User: The target is the DNA-directed RNA polymerase subunit epsilon from Bacillaceae.

Target sequence: MVFKVYYQEDPKNVPVREHTQVIYVEGESEREVRDKIKDFPYNIEYVEAVTGAYYEYEKKNKEDFNVLELG

Starting nanobody, numbered sequentially along the chain: QVQLVESGGGLVQAGGSLRLSCAASGITSRILNSGWYRQAPGKERELVAGIYRFIPSTYYADSVKGRFTISRDNAKNTVYLQMNSLKPEDTAVYYCAADTFGPDESDYWGQGTQVTVSS

Folding the sequences together gives this model.
Amino acid sequence: MVFKVYYQEDPKNVPVREHTQVIYVEGESEREVRDKIKDFPYNIEYVEAVTGAYYEYEKKNKEDFNVLELG
Amino acid sequence: QVQLVESGGGLVQAGGSLRLSCAASGITSRILNSGWYRQAPGKERELVAGIYRFIPSTYYADSVKGRFTISRDNAKNTVYLQMNSLKPEDTAVYYCAADTFGPDESDYWGQGTQVTVSS
């Protein structure tokens, strides 16, 4: 299962969507994914599962779509 | 599908205070970032203050630091702008804005509320 992880490199940046960064992480649950990235040096905003049509849309349309398989 | 409605604007003397409210309705669980913008006649719209939903951090334009405070009440789905020590230069239409995450990620704007600061 793939999870979309929204994060900020610097929480003092302007809080707008275009400054929010995204990575895609393989995992079985949100809890597992959060554990895999617990030492990640940036500020995690949100984690959500990406499945079905949403997954296919992201894969086709996002330039930097790349699913990370961690640990 | 988020609707934003501002309130709390009005006429106030310089040095006074106002609190603006931005009530959100619709699919508010998808709101990620919120903010207040303002636009004075003949000027471009500018970001005044912003707030993250899931990070305990805020942003302020230099012109309002120390005078304005943005806050959120998650139970009411409402974002506030407390404006203190108001100056005539703060006169503008104030707009609430929010962006969303997920499959319907987009930007949403309120209709604006007029703030007029008299000298």

Reply: Every structure and binding outcome discussed here is a computational prediction, not a measurement.

User: How would you describe the impact of Y52A, F54R and F101Y together on binding?

Reply: Negligible, the predictions suggest. In CDR2, Y52 lies against target Q8, P11, P15 and E45 and hydrogen-bonds to the N13 backbone, while alanine only grazes that patch. R54 keeps contact with target Y46 but loses E45, and Y101 in CDR3 keeps Y6 and Y46 but loses E48. Binder N33 gains a hydrogen bond to target T20, so gains and losses may cancel. The parent sequence stays.

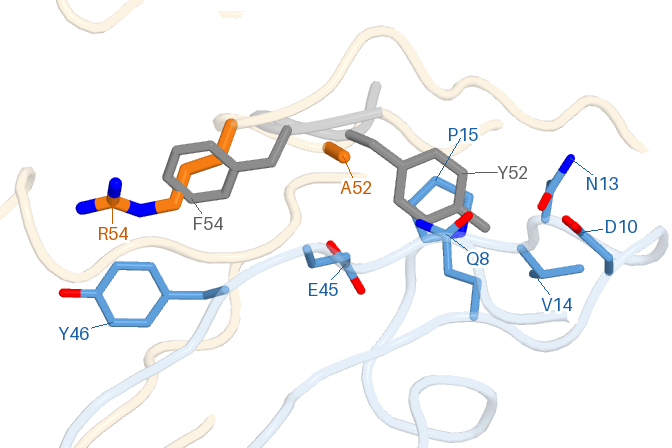
Y52A and F54R near target Q8, P15, E45 and Y46, with old side chains gray, new ones orange and target residues blue. The close-ups each come from a single predicted structure, whose polar contacts are dashed; only those that persist from model to model count as bonds in the text.

User: Does combining L32D, F54Y and I55T improve binding?

Reply: No, predicted binding is far worse. Binder L32 in CDR1 and F54 and I55 in CDR2 all rest against target E45. The variant has no reliable pose, but making this nonpolar cluster more polar, with an aspartate near a glutamate, is a plausible cause.

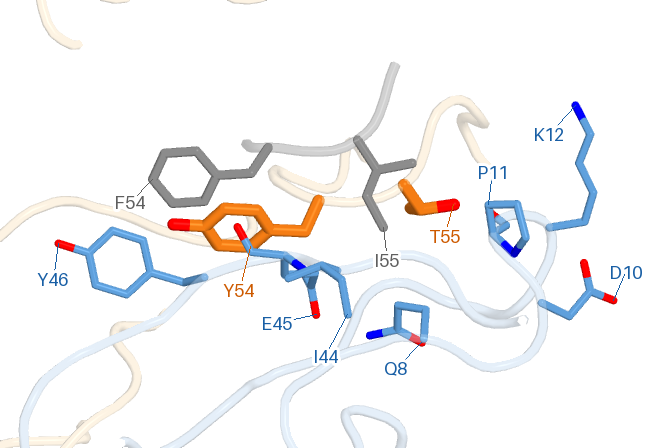
F54Y and I55T overlaid on the parent sequence's pose, near target Q8, E45 and Y46.

User: What is the binding consequence of Y59G with F101Y?

Reply: Decline, as modelled. Y59 in CDR2 covers target V14 and P15, which glycine hardly reaches, and binder I55 loses target N43 and E45. Y101 keeps the phenylalanine's contacts with target Y6, Y46 and E48. Lost packing may explain the result, though the pair doesn't separate the replacements.

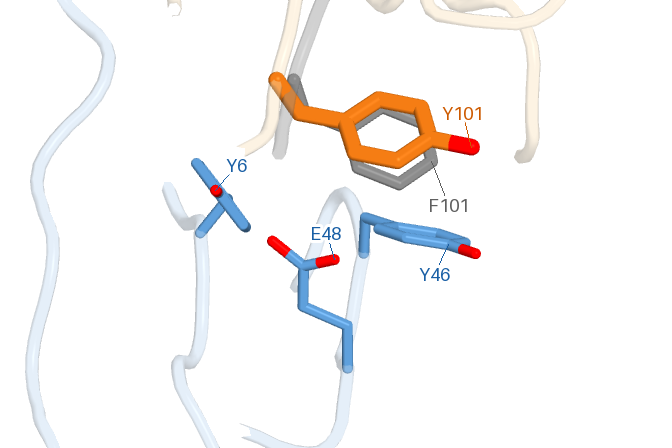
F101Y beside target Y6, Y46 and E48.

User: Would swapping the parent sequence for the N33R, S106M variant improve our hit?

Reply: No, a large predicted setback, with no dependable placement on the target. N33 in CDR1 sits against target P15, while S106 in CDR3 just brushes target R17. Both new side chains are longer, so crowding is possible.

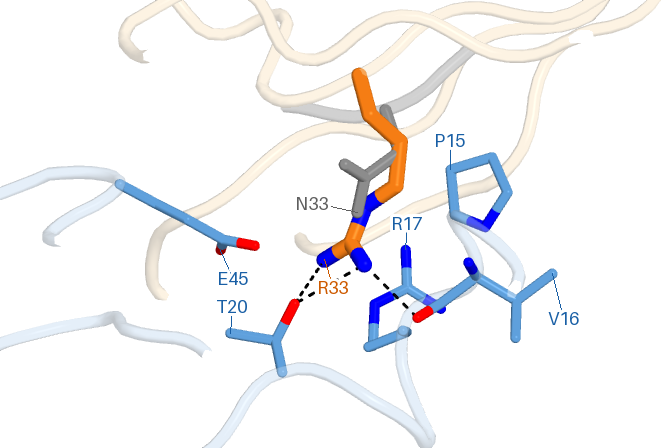
N33R among target P15, V16, R17, T20 and E45.

User: What impact would F54Y with S106G have?

Reply: Negative, according to the predictions. One replacement adds a hydroxyl to the ring lying on target E45 and Y46, and the other makes CDR3 more flexible near target R17. The variant's pose is too uncertain to show which matters.

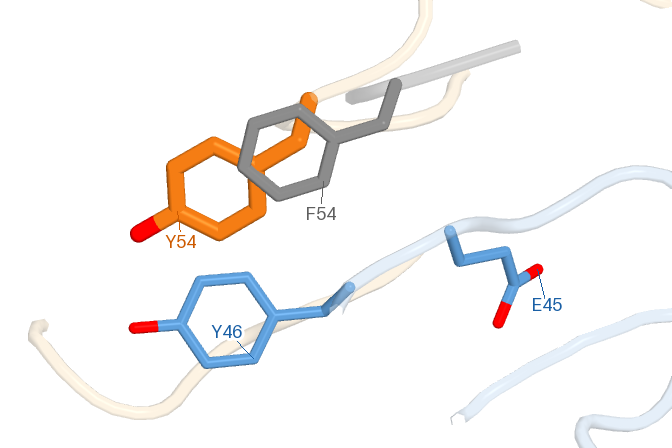
F54Y beside target E45 and Y46.

User: Does Y59G alone improve binding?

Reply: No, it is predicted to weaken it. The tyrosine's packing on target V14 and P15 gives way to glancing contact with P15 and V16. Binder R30 also loses its salt bridge to target E48, and binder F101 loses E48 too. In this parent sequence, the ring seems to help seat the nanobody.

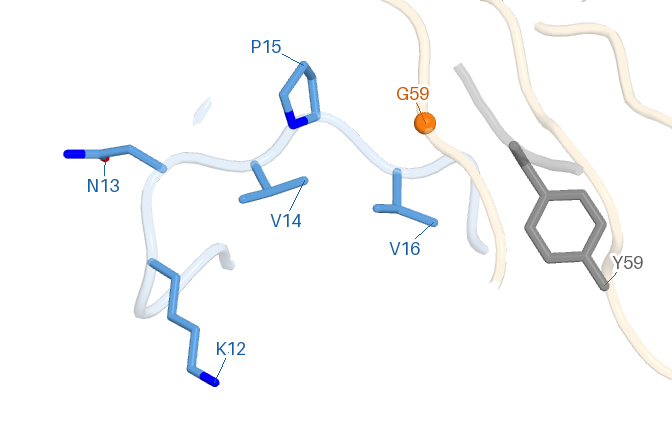
Y59G beside target V14, P15 and V16.

User: And Y52A alone?

Reply: Improvement, by prediction. Alanine gives up the tyrosine's broad packing and its bond to the target N13 backbone, and binder R30 loses its salt bridge. In exchange, binder L32 reaches target Y6, and binder N33 meets V16 and hydrogen-bonds to T20. Removing the ring may let CDR1 settle closer. This variant becomes the parent sequence.

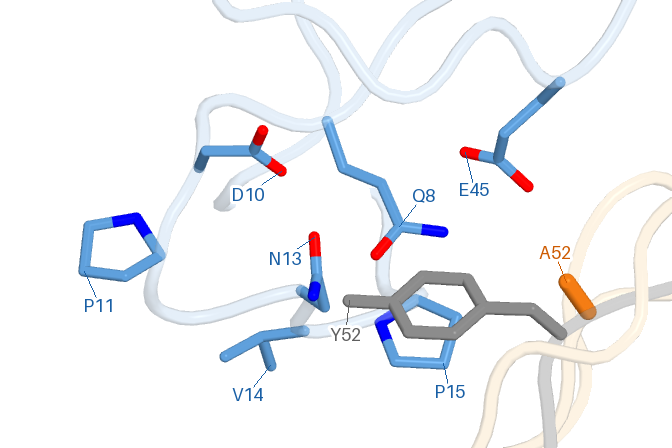
Y52A near target Q8, P11, N13, P15 and E45.

User: Would adding F54R and Y59G give us a better hit?

Reply: Yes, a predicted improvement, and both carry forward. R54 lies on target Y46 as the phenylalanine did, while G59 again loses most contact with V14 and P15. Framework residues Y37 and L47 now meet target E18 and V14, respectively. Since Y59G hurt the starting design, its effect may depend on A52 or R54, and neither new replacement can take sole credit.

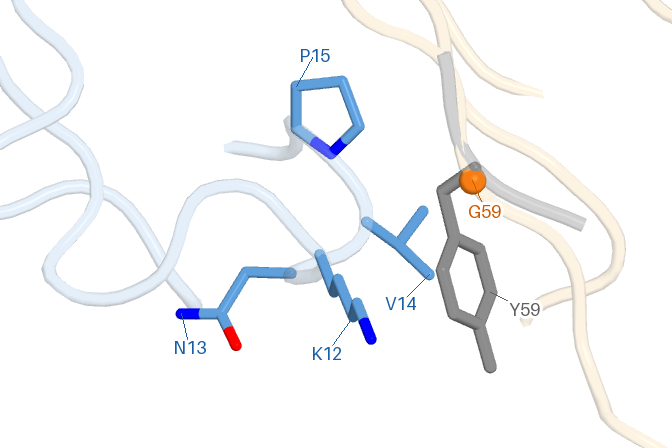
Y59G beside target N13, V14 and P15.

User: How would you describe the impact of S106T?

Reply: Negligible, going by the predictions. The backbone of S106 hydrogen-bonds to target R17, which threonine only skims. Binder D99 regains a bond to the R17 backbone and binder P103 meets target Y57, perhaps compensating. The parent sequence keeps serine.

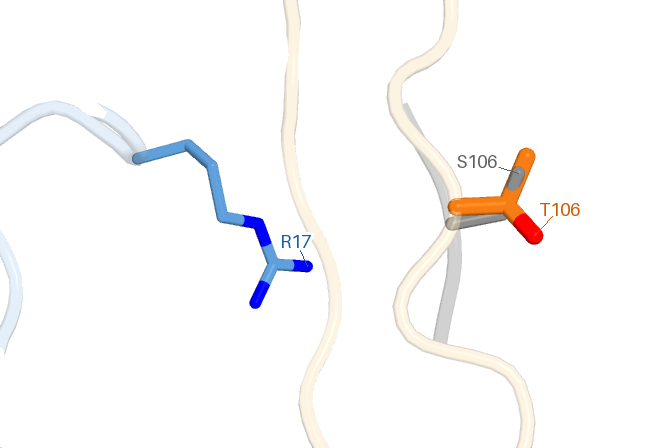
S106T beside target R17.

User: Do R54I, T58I and G59L together improve binding?

Reply: No, they make predicted binding much worse. In CDR2, I54 still meets target Y46, I58 loses the threonine's faint contact with N13 and P15, and L59 restores packing on V14 and P15. These contacts don't explain so large a drop, and covering more of the target is evidently not enough.

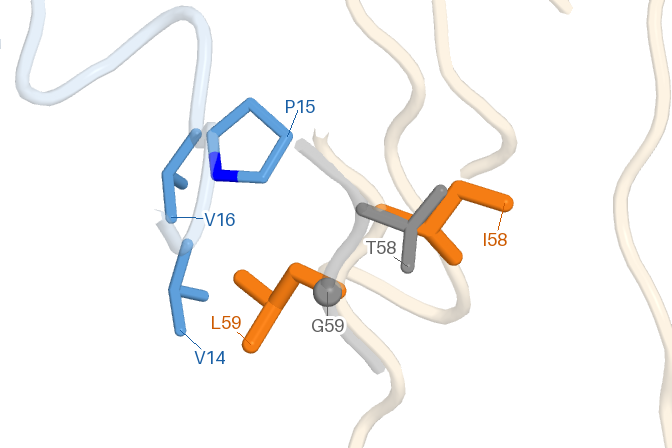
G59L and T58I near target V14, P15 and V16.

User: What verdict sums up N33D with S57N?

Reply: Decline, and a steep one in the predictions. N33 hydrogen-bonds to target T20 and E45. Aspartate keeps the T20 bond and the packing on P15 and V16, but puts a negative charge beside E45 in place of a bond. Position 57 in CDR2 makes only light contact either way, so repulsion is the likelier explanation.

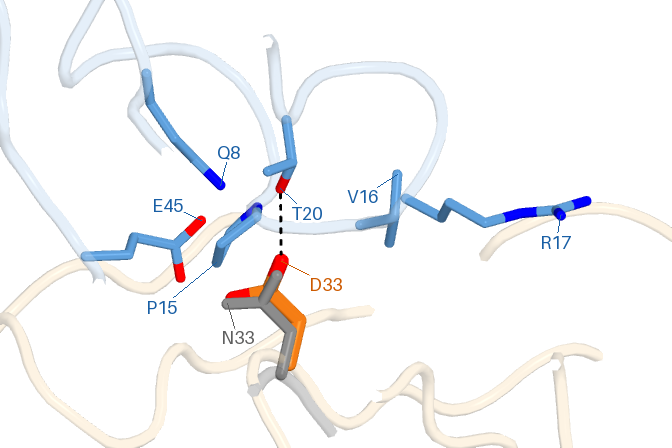
N33D among target P15, V16, T20 and E45.

User: Would the D99N variant be a better hit than the parent sequence?

Reply: No, it is modelled as a lateral change and isn't kept. In CDR3, asparagine rests on target R17 as aspartate does and adds a hydrogen bond to T20, while binder L32 loses target E45. The negative charge at 99 appears dispensable.

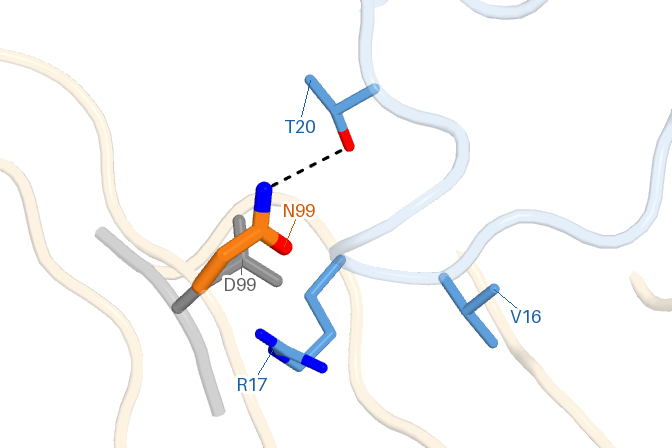
D99N near target V16, R17 and T20.

User: What is the impact of D99G, F101Y and S106T together?

Reply: Positive, the predictions indicate, and all three enter the parent sequence. G99 and T106 make little contact with target R17, whose backbone now bonds to binder N33. Y101 keeps target Y6 and Y46, adds E48 and hydrogen-bonds to Y46. Glycine may give CDR1 room while tyrosine anchors CDR3, but neither is tested alone.

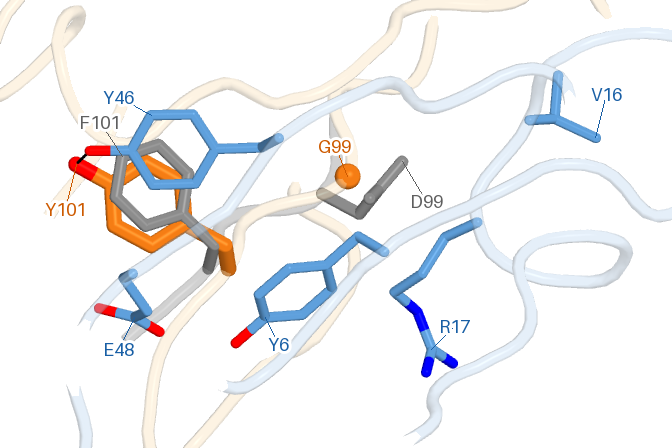
F101Y and D99G near target Y6, R17, Y46 and E48.

User: Does introducing A52W, D104W and T106W improve binding?

Reply: No, computed binding is far worse, and no convincing pose emerges. A52 and T106 sit lightly against target P15 and R17, respectively, while D104 in CDR3 hydrogen-bonds to target Y57. Three tryptophans may be too bulky here, consistent with the earlier gain from shrinking position 52.

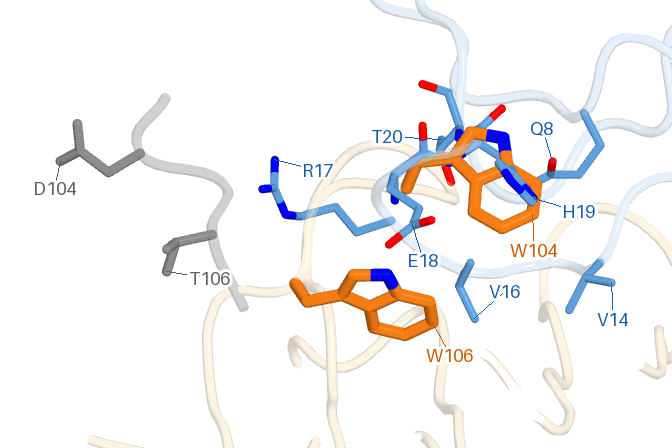
D104W and T106W overlaid on the parent sequence's pose, near target V16, R17 and E18.

User: How about N33R with I55F?

Reply: Decline, predicted to be severe. N33 now hydrogen-bonds to target T20, E45 and the R17 backbone, and I55 fits against target N43 and E45. Without a trustworthy pose the cause is uncertain, but both variants containing R33 fare badly, suggesting that arginine doesn't fit despite the nearby glutamate.

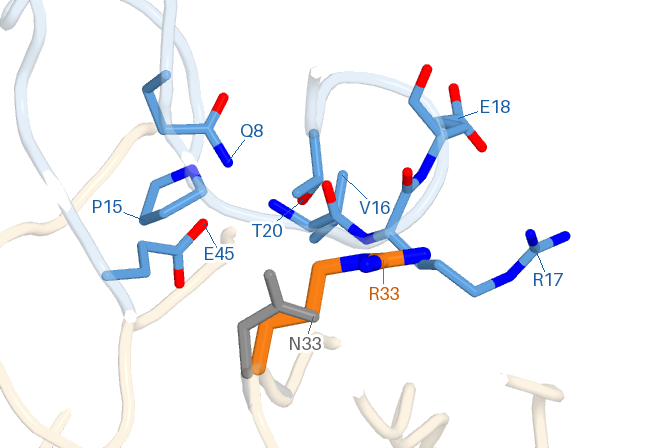
N33R overlaid on the parent sequence's pose, among target P15, R17, T20 and E45.

User: Would swapping in I55D improve our hit?

Reply: No, a predicted setback. Isoleucine packs against target N43 and E45, whereas aspartate only grazes N43 and I44. It offers less nonpolar surface and is probably a poor neighbor for the acidic E45.

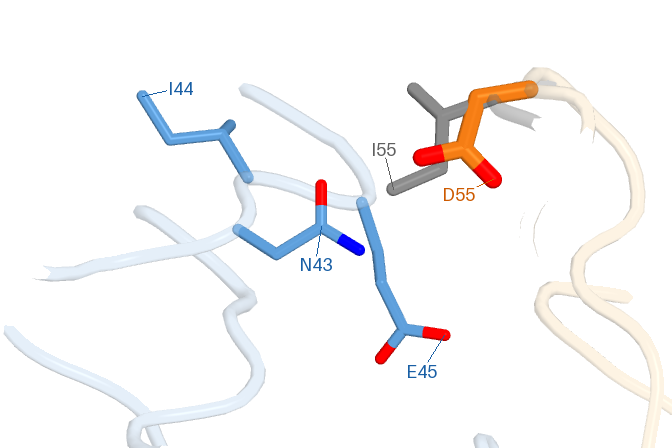
I55D beside target N43, I44 and E45.

User: Which design comes out best, and what does this target want?

Reply: The best carries Y52A, F54R, Y59G, D99G, F101Y and S106T. It is predicted to bind far better than the start, with a confidently modelled interface.

Its sequence: QVQLVESGGGLVQAGGSLRLSCAASGITSRILNSGWYRQAPGKERELVAGIARRIPSTGYADSVKGRFTISRDNAKNTVYLQMNSLKPEDTAVYYCAAGTYGPDETDYWGQGTQVTVSS

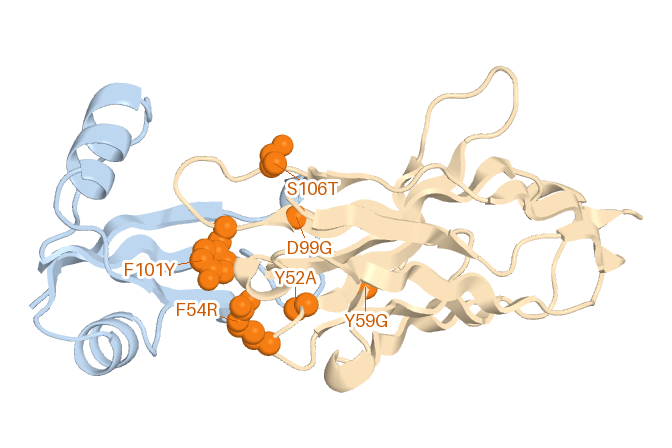
The final complex, with the target pale blue, the binder pale orange and side chains that differ from the start as orange spheres.

The predictions favor a compact, neutral hydrogen-bonding residue at binder position 33, where asparagine links target R17, T20 and E45. Around the target's strands, they favor nonpolar L32 and I55 against E45, R54 on Y46, and an aromatic at 101 across Y6, Y46 and E48. Alanine is preferred to tyrosine at 52, while glycines at 59 and 99 help only as parts of combinations.

The modelled interface also draws on framework Y37 and L47, which meet target E18 and V14. In CDR3, P103 lies on target Y54 and Y57, and acidic E105 and D107 pair with target K4, K62 and R17, though these contacts are not tested individually.

The predictions argue against negative charge near target E45, arginine at binder 33, and combinations that add bulk at 52, 104 and 106. Close fit and compatible charge appear to matter more than side-chain size.